# Mutating a nanobody against a sulfur carrier protein

The target is the sulfur carrier subunit of molybdopterin synthase from an unclassified Phenylobacterium.

Target sequence: MTTTACAPPRPAGLPSAALHVLFFGKVADQFGRSLHLVIPPQGCPLSAVKSALADLVDGGAQALSASGVRAAVAQELVLDDTAWVRPGQEVAFFSAFSGG

Starting nanobody: QVQLVESGGGLVQAGGSLRLSCAASGRTISGYLMGWFRQAPGKEREIVGAITPDGDFTYYADSVRGRVTISRDYAQNTVYLQMNSLKPEDTAVYYCAAADSSREKRGLSPSGYDYWGQGTQVTVSS

Predicted structure:
Amino acid sequence: MTTTACAPPRPAGLPSAALHVLFFGKVADQFGRSLHLVIPPQGCPLSAVKSALADLVDGGAQALSASGVRAAVAQELVLDDTAWVRPGQEVAFFSAFSGG
Amino acid sequence: QVQLVESGGGLVQAGGSLRLSCAASGRTISGYLMGWFRQAPGKEREIVGAITPDGDFTYYADSVRGRVTISRDYAQNTVYLQMNSLKPEDTAVYYCAAADSSREKRGLSPSGYDYWGQGTQVTVSS
């Protein structure tokens, strides 16, 4: 149940537990249209997702911090990067200035 | 200097499993982005997956997603690639790579990594 913190370790990474990350507009120039990212099973704040993406892609930190870039988690616009994301959800990043 | 040595490669039947190990020496890899790459004959070296320095986030290429898992053992200074449901198209030399803190952040591209192992052959028979 939920209190089995003493359970023996198992191989990390639940295959179906990936976050599906979508990129629209100018941010797609750096990241492509989508990728899947395995995140902690309990979830994490959106800021942690952005930090991981910045580690993985050249220019990623700049692209995600650019003025006018917005995010949606599970199809709802988020107010800030403290929004909690969970494995299996979708996260979308897009430019408010739309470049294509 | 970081030295990387892969092991665990070999011949396996389609549908089988293998676990590759990448033992690091010289320095701890705790602050490094670690990647697994593969190169089939006549093809370019391609990303299999990468794990962030803290181990909390992992990327997998679409061709292997759902069939592989990358993990780190900080005490053993080792990174693993568990491969399941292997297919003949997974046949390749598999390389472990590390990117240090001074790197360009190109964790999906071979050019973003500073240290490479010698590679270990994986052959999947049908």

The target's site combines a strand (Leu35 to Val38), a helical stretch (Ala48 to Leu56) and loop residues including Ile39, Pro40, Cys44, Val57 and Asp58. Numbering is sequential along each chain and follows no antibody scheme.

Nothing here is measured in a lab: every structure and outcome is a computer prediction. Each variant adds one mutation to the incumbent, the best design so far, and is compared with it.

## Leu108 to Ala

Q: What happens when the nanobody's Leu108, in CDR3, shrinks to alanine?

A: The variant is a much poorer predicted binder. Leucine packs against target Leu56 and shares a backbone hydrogen bond with it, whereas the alanine variant cannot be placed reliably. A methyl group probably offers too little hydrophobic surface.

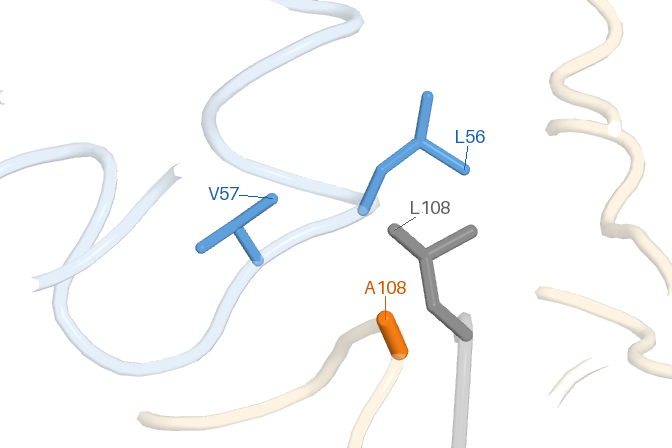
Leu108 to Ala near Leu56 and Val57, with the old side chain gray, the new one orange and target residues blue. Only one of the repeated predictions is pictured each time, with dashes for its possible hydrogen bonds; the description keeps to bonds found in a majority of the models.

## Lys105 to Ile

Q: How does isoleucine fare in place of CDR3's Lys105?

A: It makes a far poorer predicted binder. Lysine rests against target Asp58, but with isoleucine the docking becomes uncertain. Losing a flexible, positive side chain beside an acidic residue is a plausible cause.

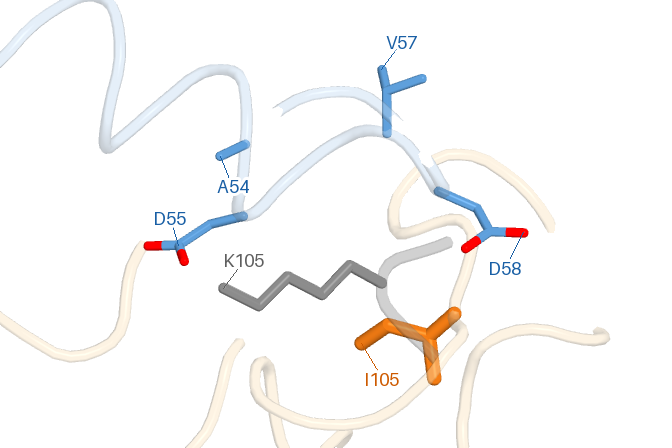
Lys105 to Ile beside target Asp55 and Asp58.

## Arg106 to Leu

Q: What follows when Arg106, next along CDR3, becomes leucine?

A: This too is a much poorer predicted binder. Arginine only grazes target Leu56 and Asp58, so its contacts hardly explain why no dependable complex emerges. Its charge may complement the nearby aspartates, or it may support the loop's shape.

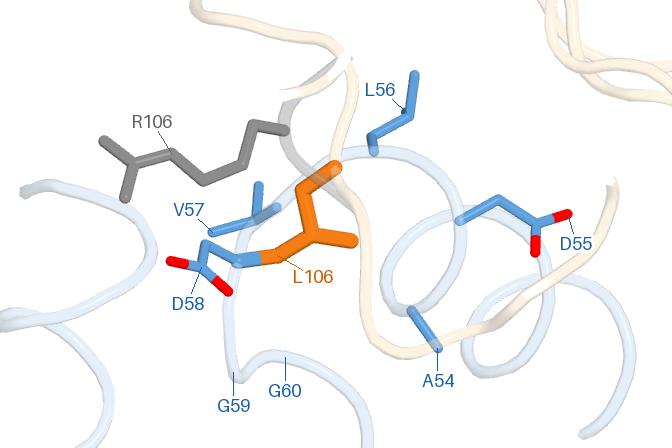
Arg106 to Leu near target Asp55, Leu56 and Asp58.

## Phe57 to Gly

Q: What is the effect of replacing CDR2's Phe57 with glycine?

A: The result is a far poorer predicted binder. The ring nestles among target Leu37, Ile39, Pro40, Cys44, Ala48, Val49 and Ala52. Glycine yields no trustworthy placement, presumably because it leaves this hydrophobic pocket empty.

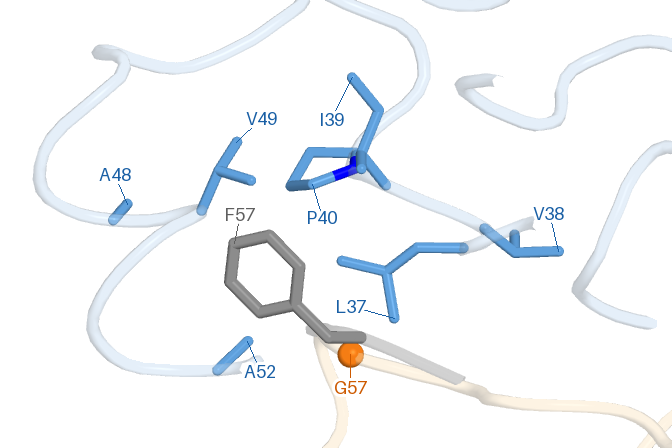
Phe57 to Gly, overlaid on the earlier design's pose, among target Leu37, Ile39, Pro40 and Ala52.

## Glu104 to Pro

Q: How does proline do in place of Glu104 in CDR3?

A: The variant is a better predicted binder and becomes the incumbent. Both residues merely brush target Asp58, so contacts do not explain the gain. Proline may stiffen the loop, and removing a negative charge near an aspartate could also help.

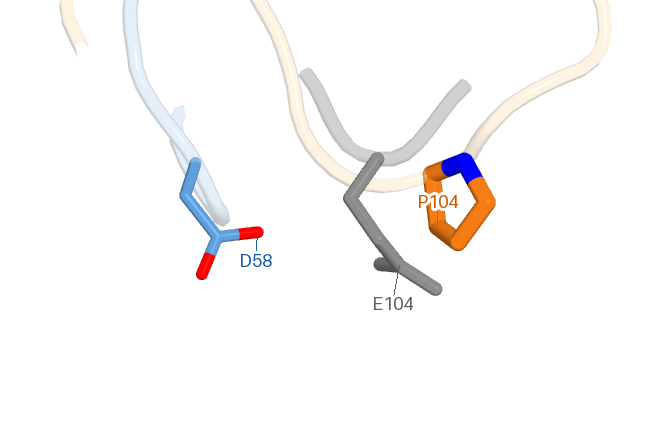
Glu104 to Pro beside target Asp58.

## Gly107 to Glu

Q: What happens when CDR3's Gly107 becomes glutamate?

A: A much poorer predicted binder results. In the incumbent, glycine lightly touches target Asp55 and Leu56; with glutamate, the nanobody has no settled position. The added side chain may crowd the helix, repel Asp55 or disfavor a backbone turn that glycine allows.

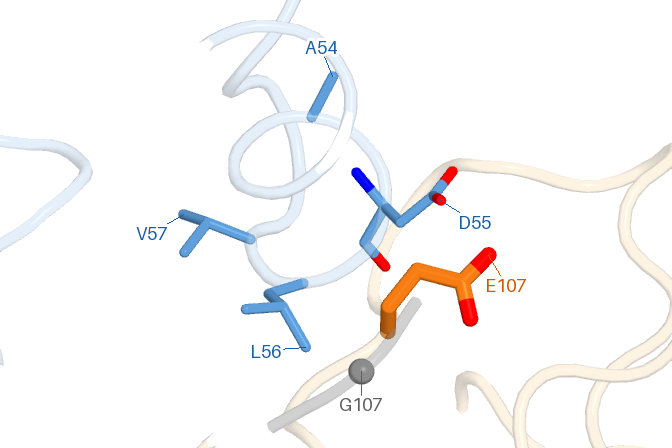
Gly107 to Glu, overlaid on the earlier design's pose, near target Asp55 and Leu56.

## Lys105 to His

Q: How does histidine compare with lysine at CDR3 position 105?

A: It gives a far poorer predicted binder. Histidine packs against target Asp58, which lysine only skims in this incumbent, so closer contact is not enough. Being shorter and mostly neutral, it may suit the acidic surface less well.

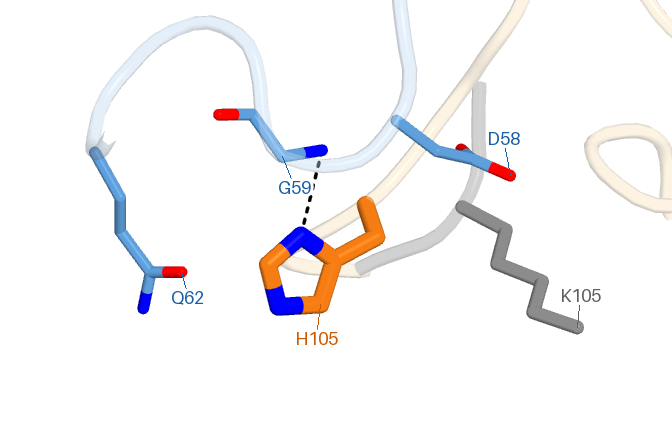
Lys105 to His near target Asp58, Gly59 and Gln62.

## Tyr59 to Asp

Q: What comes of changing CDR2's Tyr59 to aspartate?

A: The variant is a much poorer predicted binder. Tyrosine lies against target Leu56, while aspartate leaves the arrangement of the complex in doubt. A small, charged group is probably a bad neighbor for that leucine.

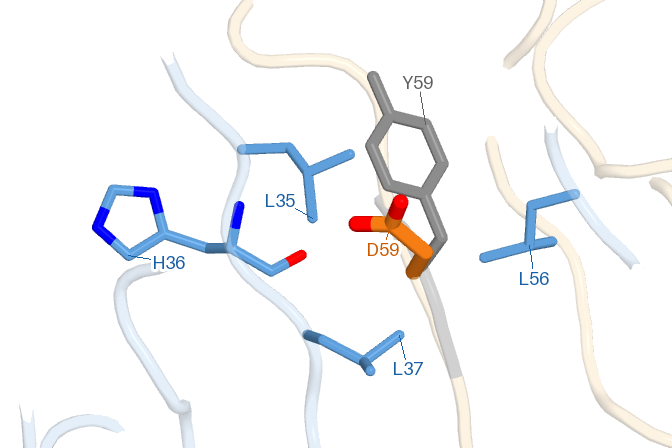
Tyr59 to Asp, overlaid on the earlier design's pose, near target Leu35, Leu37 and Leu56.

## Thr58 to Ile

Q: What does isoleucine do in place of CDR2's Thr58?

A: It makes a better predicted binder, which takes over as incumbent with Pro104 retained. The backbone hydrogen bond to target Val38 persists, and isoleucine adds packing against that valine. Like threonine, it is beta-branched and suits an extended backbone, but its greater hydrophobic surface likely matches valine better.

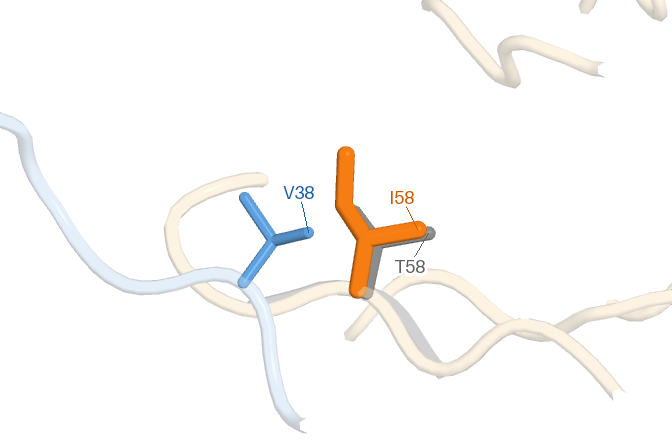
Thr58 to Ile beside target Val38.

## Asp56 to Met

Q: How does the design respond when its CDR2 residue Asp56 becomes methionine?

A: It is about as good a predicted binder as before, so Asp56 stays. Either side chain leans on target Pro40, suggesting that this contact depends little on charge.

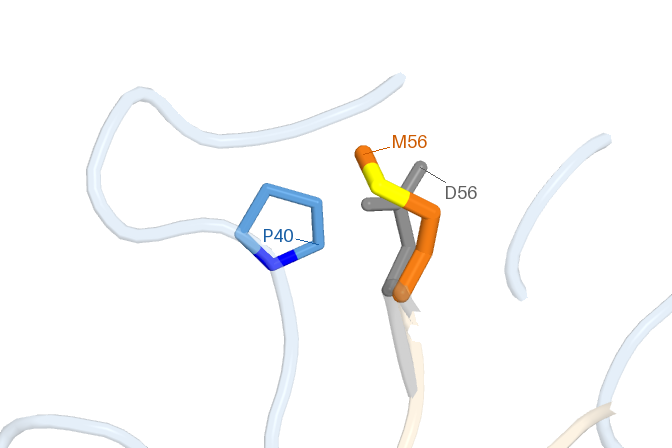
Asp56 to Met beside target Pro40.

## Lys105 to Arg

Q: What happens with arginine at CDR3 position 105?

A: The variant is a comparable predicted binder, and lysine is kept. In this incumbent, lysine packs on target Asp55, forms a salt bridge with it and makes a backbone hydrogen bond to Asp58. Arginine instead packs on Asp58. A long, positive side chain seems to matter more than its exact partner.

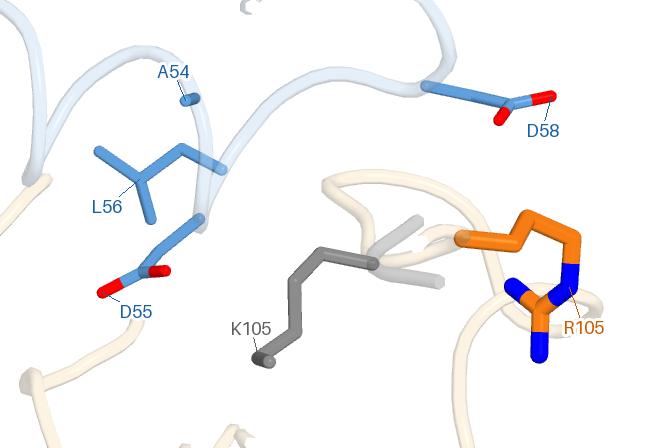
Lys105 to Arg near target Asp55 and Asp58.

## Leu108 to Tyr

Q: How does tyrosine fare in place of CDR3's Leu108?

A: This is a far poorer predicted binder. Leucine packs against target Leu56 and Val57, with a backbone hydrogen bond to Leu56. Tyrosine keeps only the Val57 contact, perhaps because its bulky ring displaces the loop.

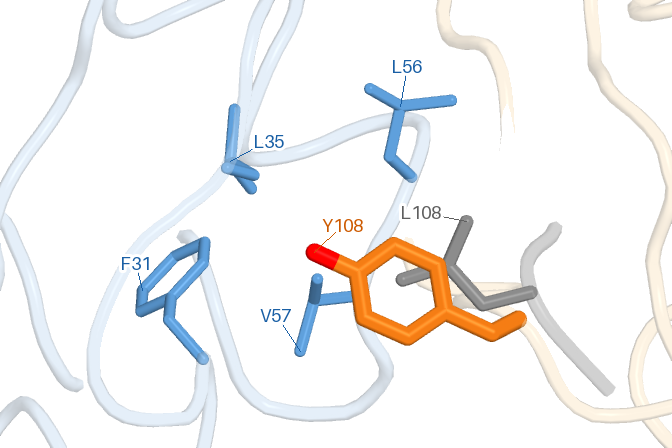
Leu108 to Tyr among target Phe31, Leu35, Leu56 and Val57.

## Leu33 to Met

Q: What follows when Leu33, in CDR1, becomes methionine?

A: The variant is a better predicted binder and the new incumbent, carrying Pro104 and Ile58 with it. Leucine scarcely reaches target Asp55 and Leu56, whereas methionine packs against both, probably thanks to its longer, flexible chain. Elsewhere, the nanobody's Gly107 gains a backbone hydrogen bond to Asp55, and its Tyr59 stops packing on Leu56.

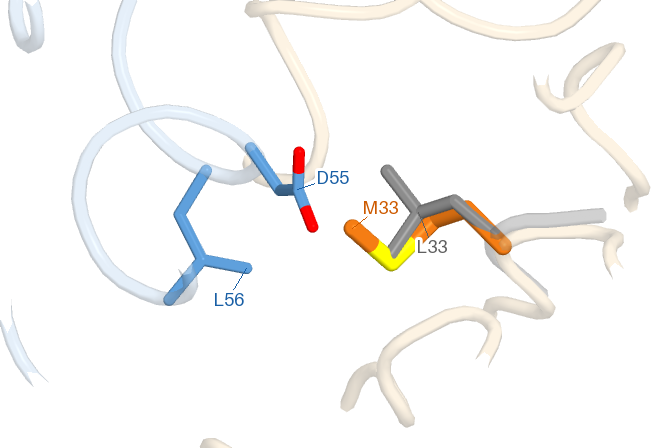
Leu33 to Met beside target Asp55 and Leu56.

## Lys105 to Glu

Q: What is the effect of glutamate at CDR3 position 105?

A: It produces a much poorer predicted binder. Lysine's backbone hydrogen bond to target Asp58 gives way to faint contact with Asp58 and Gly59. The nanobody's Thr52 also loses its packing on target Ala52, although Tyr59 regains Leu56. Repulsion from the aspartates is likely, and fits the pattern that only positive residues hold up here.

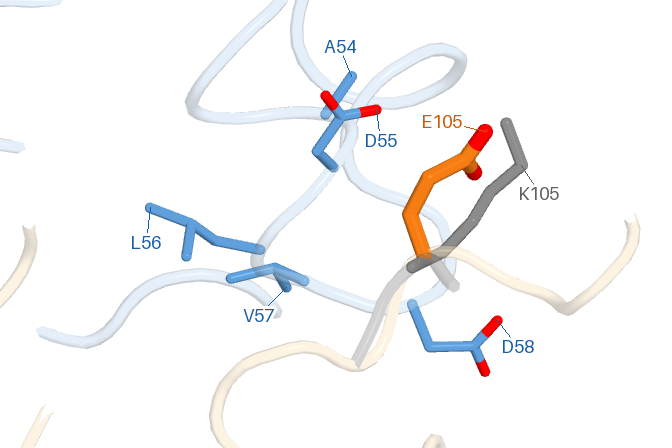
Lys105 to Glu near target Asp55 and Asp58.

## Phe57 to Trp

Q: How does tryptophan compare with phenylalanine at CDR2 position 57?

A: The variant is a far poorer predicted binder. Phenylalanine sits in the pocket between the target's strand and helix, but tryptophan gives no credible docking. Taken with the glycine result, this suggests a pocket that needs filling yet has little spare room.

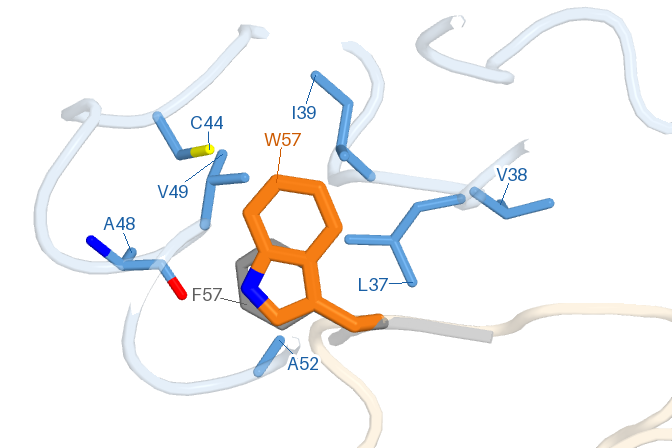
Phe57 to Trp, overlaid on the earlier design's pose, among target Leu37, Ile39, Val49 and Ala52.

## Leu108 to Phe

Q: What happens with phenylalanine at CDR3 position 108?

A: Again the outcome is a much poorer predicted binder. Phenylalanine keeps leucine's packing and backbone hydrogen bond with target Leu56 and adds contacts with Leu35 and Val57. The nanobody's Tyr59 regains Leu56, but Gly107 loses its backbone bond to target Asp55. The contacts do not clearly explain so large a drop, though the alanine and tyrosine results also point to a fit specific to leucine's size and shape.

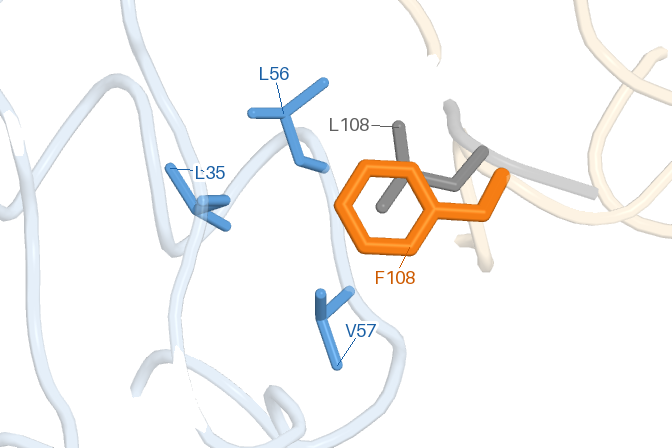
Leu108 to Phe among target Leu35, Leu56 and Val57.

## Ala50 to Val

Q: What does valine do in place of CDR2's Ala50?

A: It gives an essentially equal predicted binder, so alanine remains. Valine packs against target Leu56, which alanine hardly touches, and the nanobody's Lys105 gains a salt bridge to target Asp55. However, Met33 loses its packing on Leu56, so the changes may cancel.

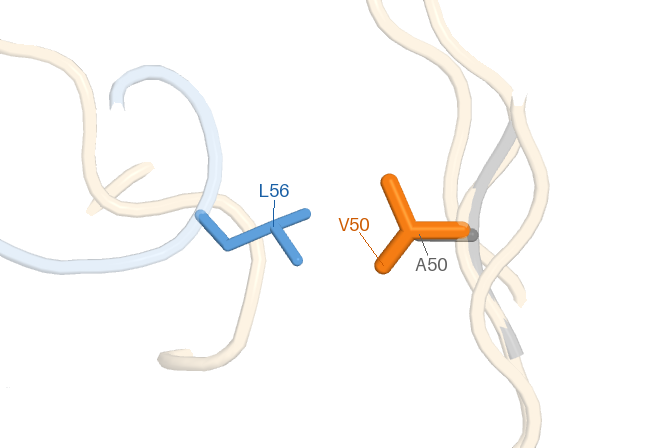
Ala50 to Val beside target Leu56.

## Ile58 to Phe

Q: How does phenylalanine fare in place of CDR2's Ile58?

A: The variant is a similar predicted binder, and isoleucine stays. Both residues pack on target Val38 and hydrogen-bond to its backbone, so either hydrophobic shape seems adequate. The nanobody's Pro53, Tyr59 and Lys105 gain packing on target Asp55, Leu56 and Ala54, respectively, while its Asp56 loses target Pro40.

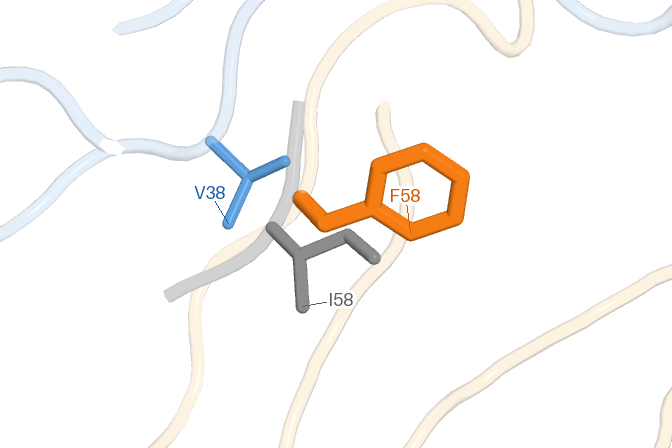
Ile58 to Phe beside target Val38.

## The resulting design

The best design combines Glu104 to Pro, Thr58 to Ile and Leu33 to Met. It is a far better predicted binder than the starting nanobody, and its interface is modelled with confidence.

Final sequence: QVQLVESGGGLVQAGGSLRLSCAASGRTISGYMMGWFRQAPGKEREIVGAITPDGDFIYYADSVRGRVTISRDYAQNTVYLQMNSLKPEDTAVYYCAAADSSRPKRGLSPSGYDYWGQGTQVTVSS

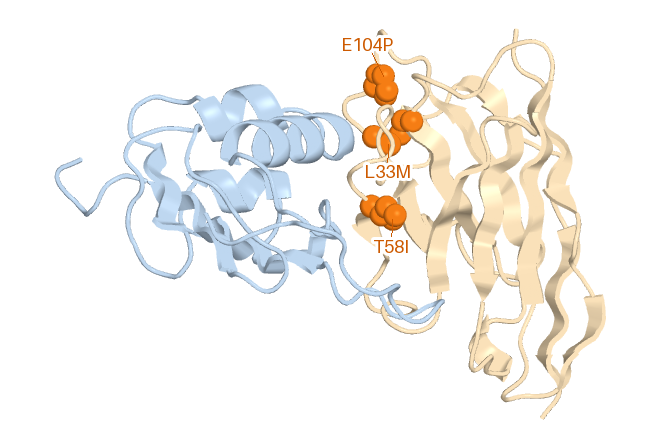
The whole final complex, with the target pale blue, the nanobody pale orange and side chains that differ from the start as orange spheres.

## What this target wants from a binder

Along the target's strand and pocket, the predictions favor phenylalanine at nanobody position 57 and a hydrophobic residue, isoleucine or phenylalanine, at 58 against target Val38. The framework's Tyr60 and Arg65 extend this surface to target Val38 and His36, though neither is mutated here.

Around target Asp55 to Asp58, the predictions favor methionine at nanobody position 33 and a CDR3 with proline at 104, lysine or arginine at 105, arginine at 106, glycine at 107 and leucine at 108. In the final model, residues 105 to 108 all make backbone hydrogen bonds to this stretch, and Arg106 forms a salt bridge with target Asp58.

The predictions disfavor removing the positive charge at nanobody position 105 or 106, placing an acidic residue at 59, 105 or 107, and making 57 or 108 much smaller or bulkier. Positions 50 and 56 tolerate the swaps tried, and extra contacts alone do not ensure a better predicted binder.